# Side-chain changes in a minibinder against a DUF6924 protein

The target is a DUF6924 domain-containing protein from Streptomycetaceae.

Target sequence: MKNLPDTDETLLIRTDHSDEAAWQALLTAVTTPNTNGFLANIHVVDDVAYSDLTTEQAVSVARARGDLLIVADTTALTGPEMPLLAVLPFHEDEDDDYDEDEDEDDETKQEHGELRVIAAELWSIENNISLANMDWEDFVNAADEGVFRGF

Starting binder: GKMTEEEADFLIALYQKGDIEGVQKLIKKHYPDEKEALRYLSIFLVIMHAPDYKEKVYKLFVEN

All structures and outcomes described here were predicted by computation, and none was measured.

## Step 1: L38N

L38N came out behind the starting design in the prediction. Leu38, on the binder's third helix, lay against the target's Phe151, and asparagine still reached that ring. A polar amide is probably a poorer partner for it than a hydrocarbon side chain, and leucine stayed.

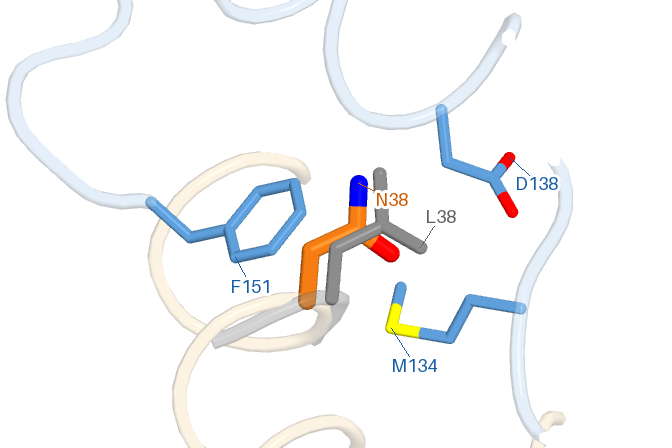
L38N, with the old side chain in gray, the new one in orange and target residues Met134, Asp138 and Phe151 in blue. Here and below, any dashes link polar atoms that lie close in one sampled model; some don't hold up in repeat predictions, and the text doesn't count them.

## Step 2: R39N

R39N made no appreciable difference to the prediction and was not kept. Arginine and asparagine at this helix 3 position both touched the target's Phe151, which suggests that the contact depended little on length or positive charge.

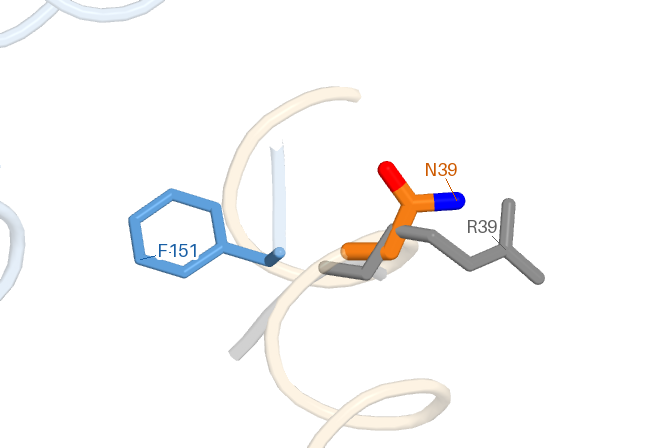
R39N beside the target's Phe151.

## Step 3: K35R/S42R

The predicted effect of K35R/S42R was strongly negative. In the starting design, both helix 3 residues met the target's Phe151, while Ser42 also touched Met134 and had a backbone hydrogen bond with Asn128. The variant could not be placed reliably on the target. Arginine may have been too bulky for the serine's space, but neither mutation was tried alone, and both were dropped.

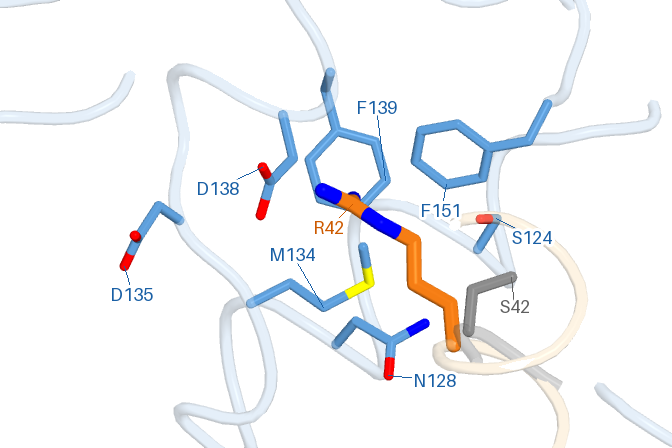
S42R laid onto the earlier design's pose, among target residues including Asn128, Met134, Asp138 and Phe151.

## Step 4: H49K/Y58L

H49K/Y58L was computed to be highly unfavorable, leaving the starting design as the running best. His49 on helix 3 had rested against the target's Leu131, whereas Tyr58 on helix 4 had no consistent target partner. No dependable binding arrangement emerged for the variant. A charge beside Leu131 or a disturbance of the binder's own fold could each have contributed.

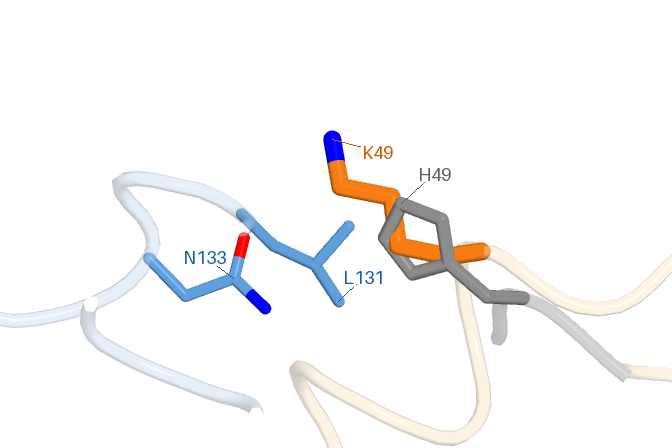
H49K near the target's Leu131 and Asn133.

## Step 5: A50R

A50R came out ahead in the prediction and became the running best. Ala50, in the loop after helix 3, had made no lasting contact with the target, but arginine reached its Phe38. The long aliphatic stem and flat guanidinium group of arginine both suit an aromatic ring, so this added contact plausibly explains the gain.

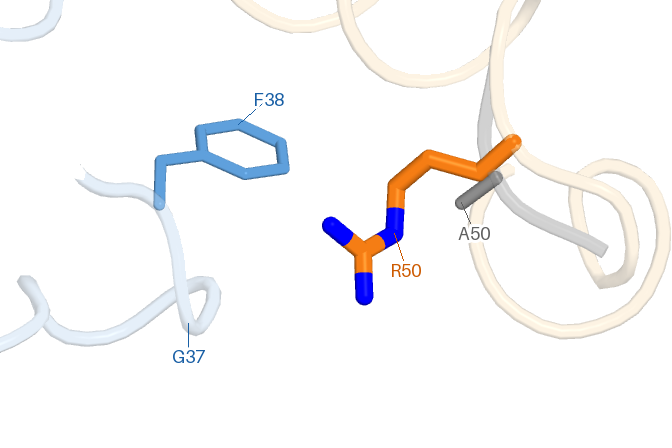
A50R with the target's Gly37 and Phe38.

## Step 6: L38F/P51G

L38F/P51G fell far behind the running best in the prediction and was set aside. Phenylalanine at binder position 38 kept the contact with the target's Phe151, and loop position 51 engaged the target steadily as neither proline nor glycine. The contacts therefore do not explain the loss. An awkward fit of the larger ring and a looser binder loop are both possible.

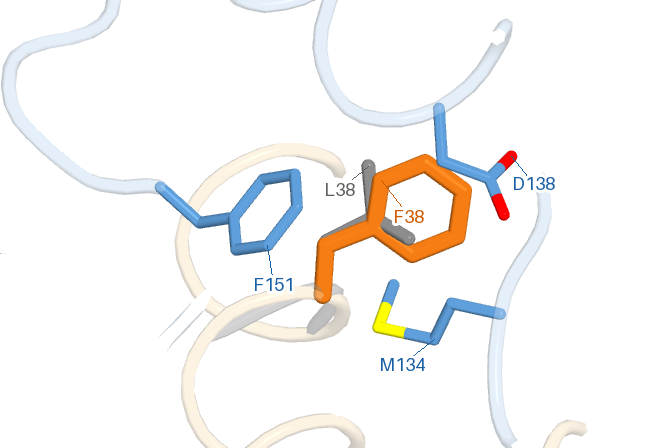
L38F beside the target's Met134, Asp138 and Phe151.

## Step 7: L38D

For L38D, the predicted effect was large and negative, so leucine remained. Leu38 had leaned on the target's Phe151, and with aspartate the binder's placement became uncertain. Burying a carboxylate against a nonpolar ring is costly, and the target's nearby Asp138 may have added repulsion. Together with L38N, this suggested a preference for a nonpolar side chain.

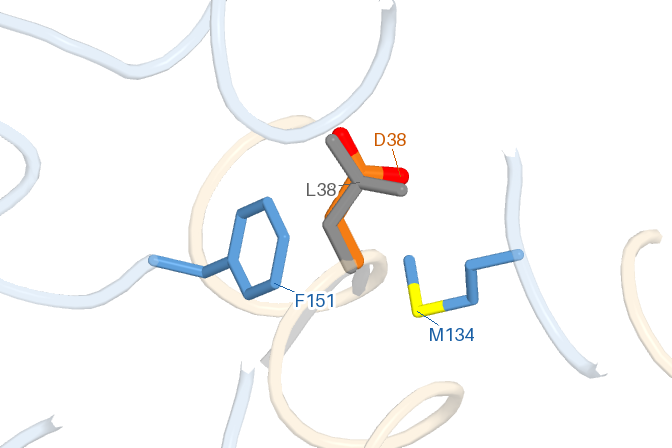
L38D laid onto the earlier design's pose, with the target's Met134 and Phe151.

## Step 8: L38V/L45I

L38V/L45I was computed to be very unfavorable and was discarded. In the running best, Leu38 met the target's Phe151, and Leu45, further along helix 3, lay against the target's Asn133 and shared a backbone hydrogen bond with it. The variant gave no trustworthy model of the complex. Both replacements are hydrophobic but branch next to the backbone, which can alter packing and suits a helix less well. Their separate effects could not be read from this pair.

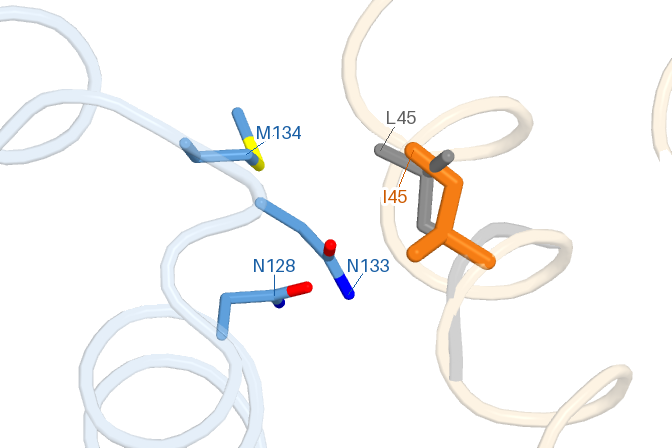
L45I with the target's Asn128, Asn133 and Met134.

## Step 9: I47A

The predicted effect of I47A was positive, and it joined A50R in the running best. Ile47 on helix 3 had pressed against the target's Phe38, which alanine only grazed. Elsewhere, the binder's Val46 reached the target's Trp123, Arg50 hydrogen-bonded to the backbone of the target's Gly37, and Lys56 on helix 4 met Phe38. Removing bulk apparently let the surrounding binder residues settle onto the target.

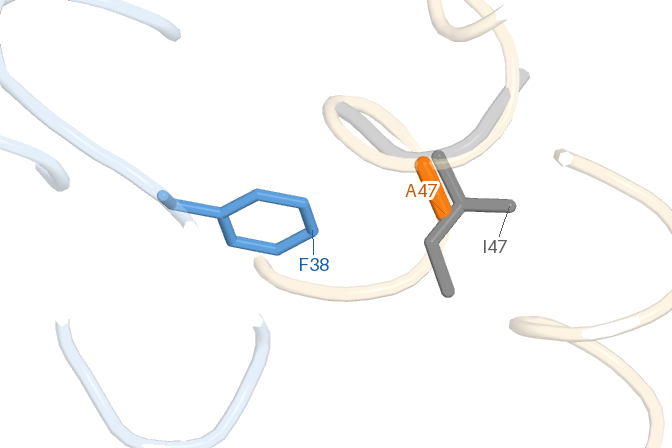
I47A next to the target's Phe38.

## Step 10: L41Y/K56I

L41Y/K56I was computed to be favorable, and both mutations were carried forward. Leu41 on helix 3 had lacked a regular target contact, while tyrosine brushed the target's Asn133 and Met134. Ile56 stayed against the target's Phe38 but gave up the lysine's hydrogen bond to the backbone of Asn36.

The binder's Arg50 also regained contact with Phe38, and Ser42 lost its backbone hydrogen bond with the target's Asn128. Better nonpolar packing may have outweighed the lost bonds, although neither mutation can be credited individually.

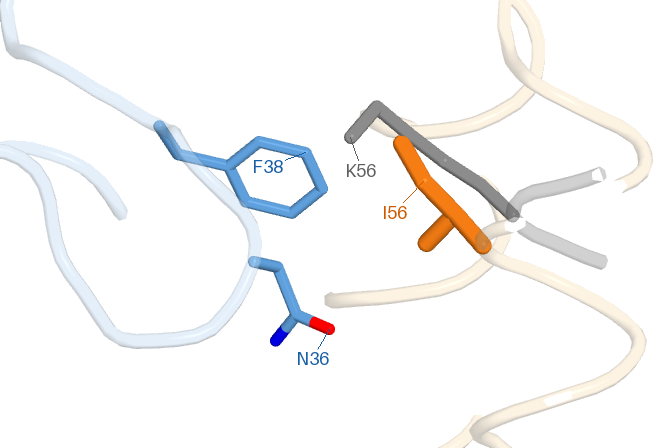
K56I with the target's Asn36 and Phe38.

## Step 11: L38N/R50F

L38N/R50F came out far behind in the prediction and was not retained. The binder shifted on the target. Its position 38 left Phe151 and only skimmed the target's Gly37 and Phe38, the former partners of Arg50. Phe50 instead lay against the target's Met134, Asp138 and Phe151, and the binder's Ser42 lost Met134. Weakening both anchors may have allowed the rearrangement, but L38N had already been unfavorable alone, so the share due to R50F is unclear.

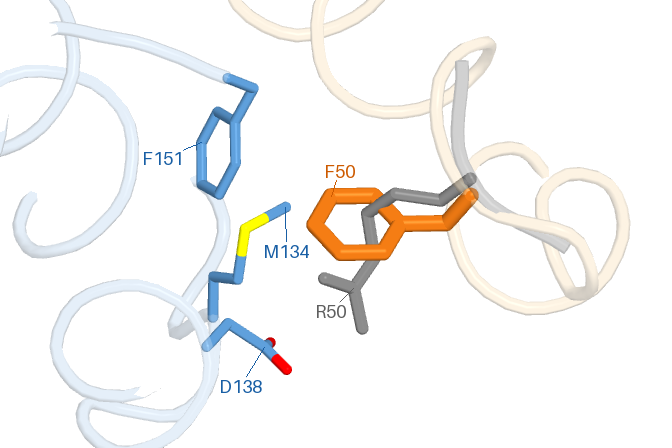
R50F with the old binder laid onto the new pose, beside the target's Met134, Asp138 and Phe151.

## Step 12: A47Y/H49F

A47Y/H49F had a strongly negative predicted effect, and the running best stood. Locally the contacts looked reasonable: Tyr47 met the target's Phe38 and hydrogen-bonded to its Asn36, while Phe49 kept the histidine's contact with the target's Leu131. However, the binder's Val46 lost Trp123, and Arg50 lost both Gly37 and Phe38. This undid much of what had accompanied I47A, pointing to bulk at position 47 as a likely cause without excluding H49F.

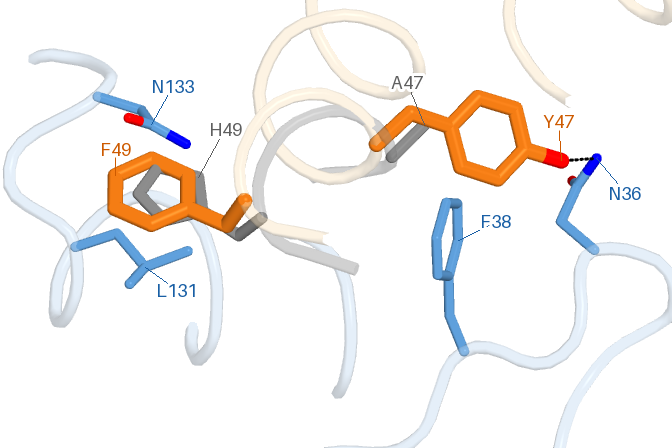
H49F and A47Y with the target's Asn36, Phe38, Leu131 and Asn133.

## Step 13: H49W

H49W came out about level with the running best in the prediction, so histidine stayed. Tryptophan preserved the contact with the target's Leu131 and added a hydrogen bond to its Asn133. The position seemed to have room for a larger ring, but the extra bond brought no evident benefit.

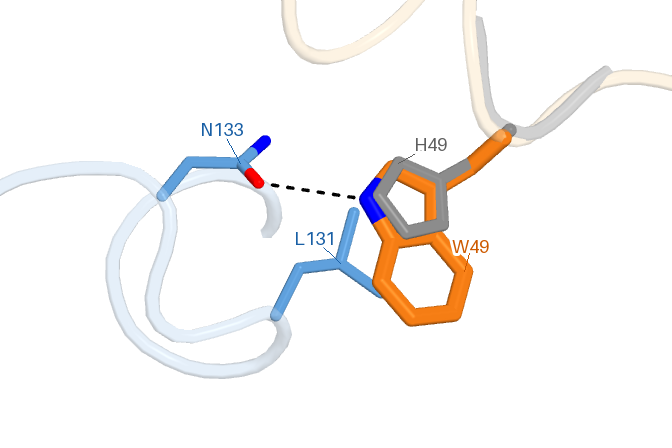
H49W beside the target's Leu131 and Asn133.

## Step 14: S42T

S42T was computed to be unfavorable and was left out. Threonine touched the target's Met134 and Phe151 as serine had, but the binder's Lys35 lost Phe151 and its Leu45 lost Met134. Even an added methyl group may have held the helix off this surface, a reading consistent with the larger loss for K35R/S42R.

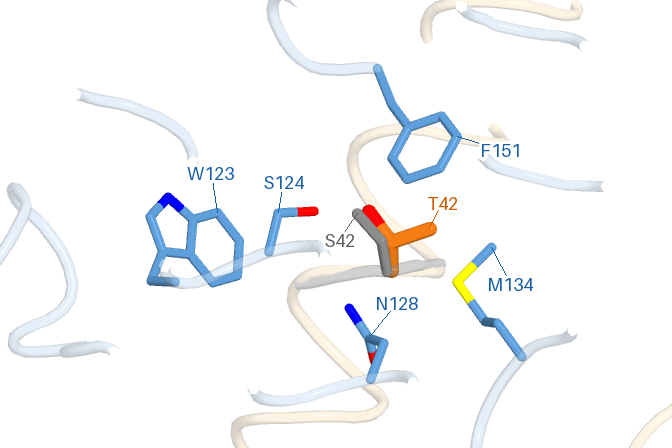
S42T among the target's Trp123, Ser124, Asn128, Met134 and Phe151.

## Step 15: L45H/R50N

With L45H/R50N, the design dropped far behind in the prediction, and neither mutation was kept. His45 touched and hydrogen-bonded to the target's Asn133 but lacked the leucine's contact with Met134. Asn50 had no persistent partner, whereas arginine had engaged the target's Gly37 and Phe38. The new hydrogen bond apparently could not offset these losses, whose separate costs are unknown.

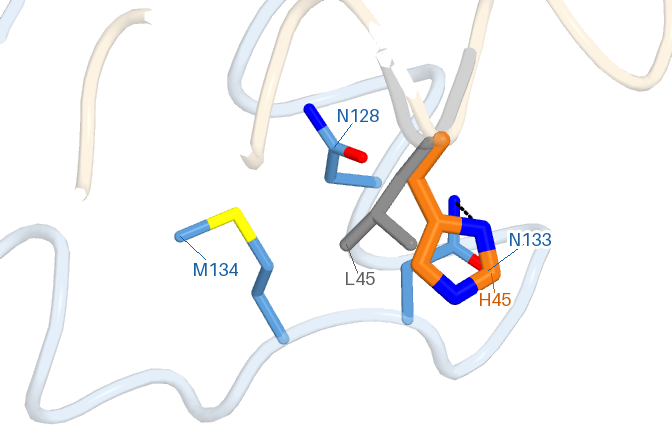
L45H near the target's Asn128, Asn133 and Met134.

## Step 16: L38V

The predicted effect of L38V alone was roughly neutral, and leucine was retained. Valine kept the contact with the target's Phe151, so a smaller aliphatic group seemed sufficient. This casts suspicion on L45I, or on the combination, in step 8, although the rest of the binder had changed since then.

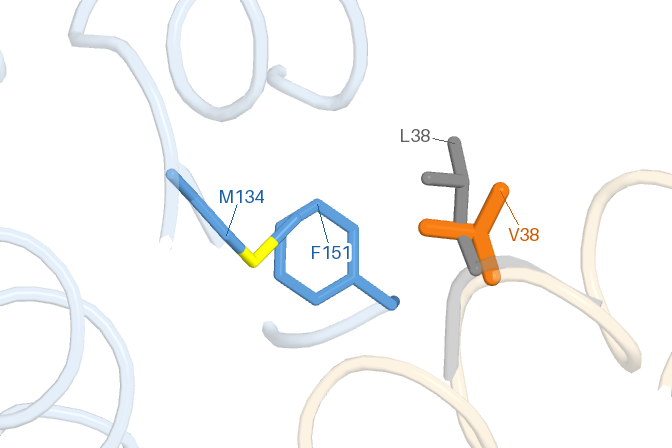
L38V with the target's Met134 and Phe151.

## The resulting design: L41Y/I47A/A50R/K56I

The best design overall carried L41Y/I47A/A50R/K56I. It came out far ahead of the start in the prediction, with a confidently modelled interface.

Final binder: GKMTEEEADFLIALYQKGDIEGVQKLIKKHYPDEKEALRYYSIFLVAMHRPDYKEIVYKLFVEN

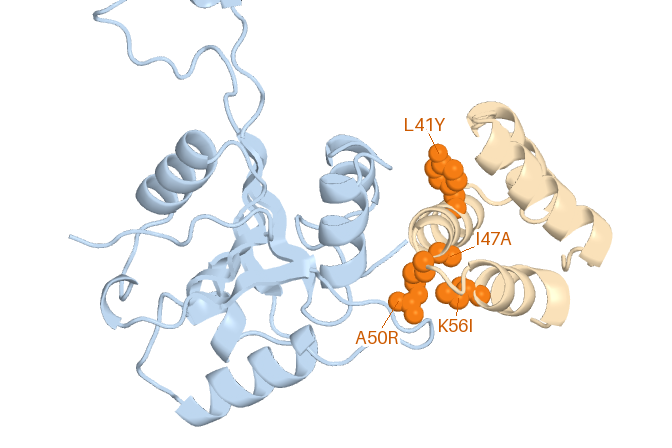
The whole final complex, with the target in pale blue, the binder in pale orange and the side chains that differ from the start as orange spheres.

## What this target wants from a binder

The predictions favored a binder whose helix 3 spanned two aromatic residues in the target's loops, Phe151 and Phe38. The binder's Lys35, Leu38, Arg39 and Ser42 gathered around Phe151. Position 38 did best with an aliphatic side chain, leucine or valine, and poorly with asparagine or aspartate, while position 39 tolerated asparagine. Position 42, which also met the target's Met134, favored the small serine even over threonine.

Further along, the binder's Leu45 covered the target's Asn133 and Met134, and both paired mutations that replaced it fared badly. The binder's Val46 reached the target's Phe38, Trp123 and Asn127. At binder position 49, histidine and tryptophan served about equally against the target's Leu131.

Around the target's Phe38, the favored arrangement combined the binder's nonpolar Ile43 and Ile56 with a small residue at 47 and an arginine at 50 that also reached the target's Gly37 backbone. Ile56 was assessed only together with Tyr41. The predictions argued against polarity at binder position 38, against bulk at 42 and probably 47, and against gaining a hydrogen bond at the expense of neighboring packing.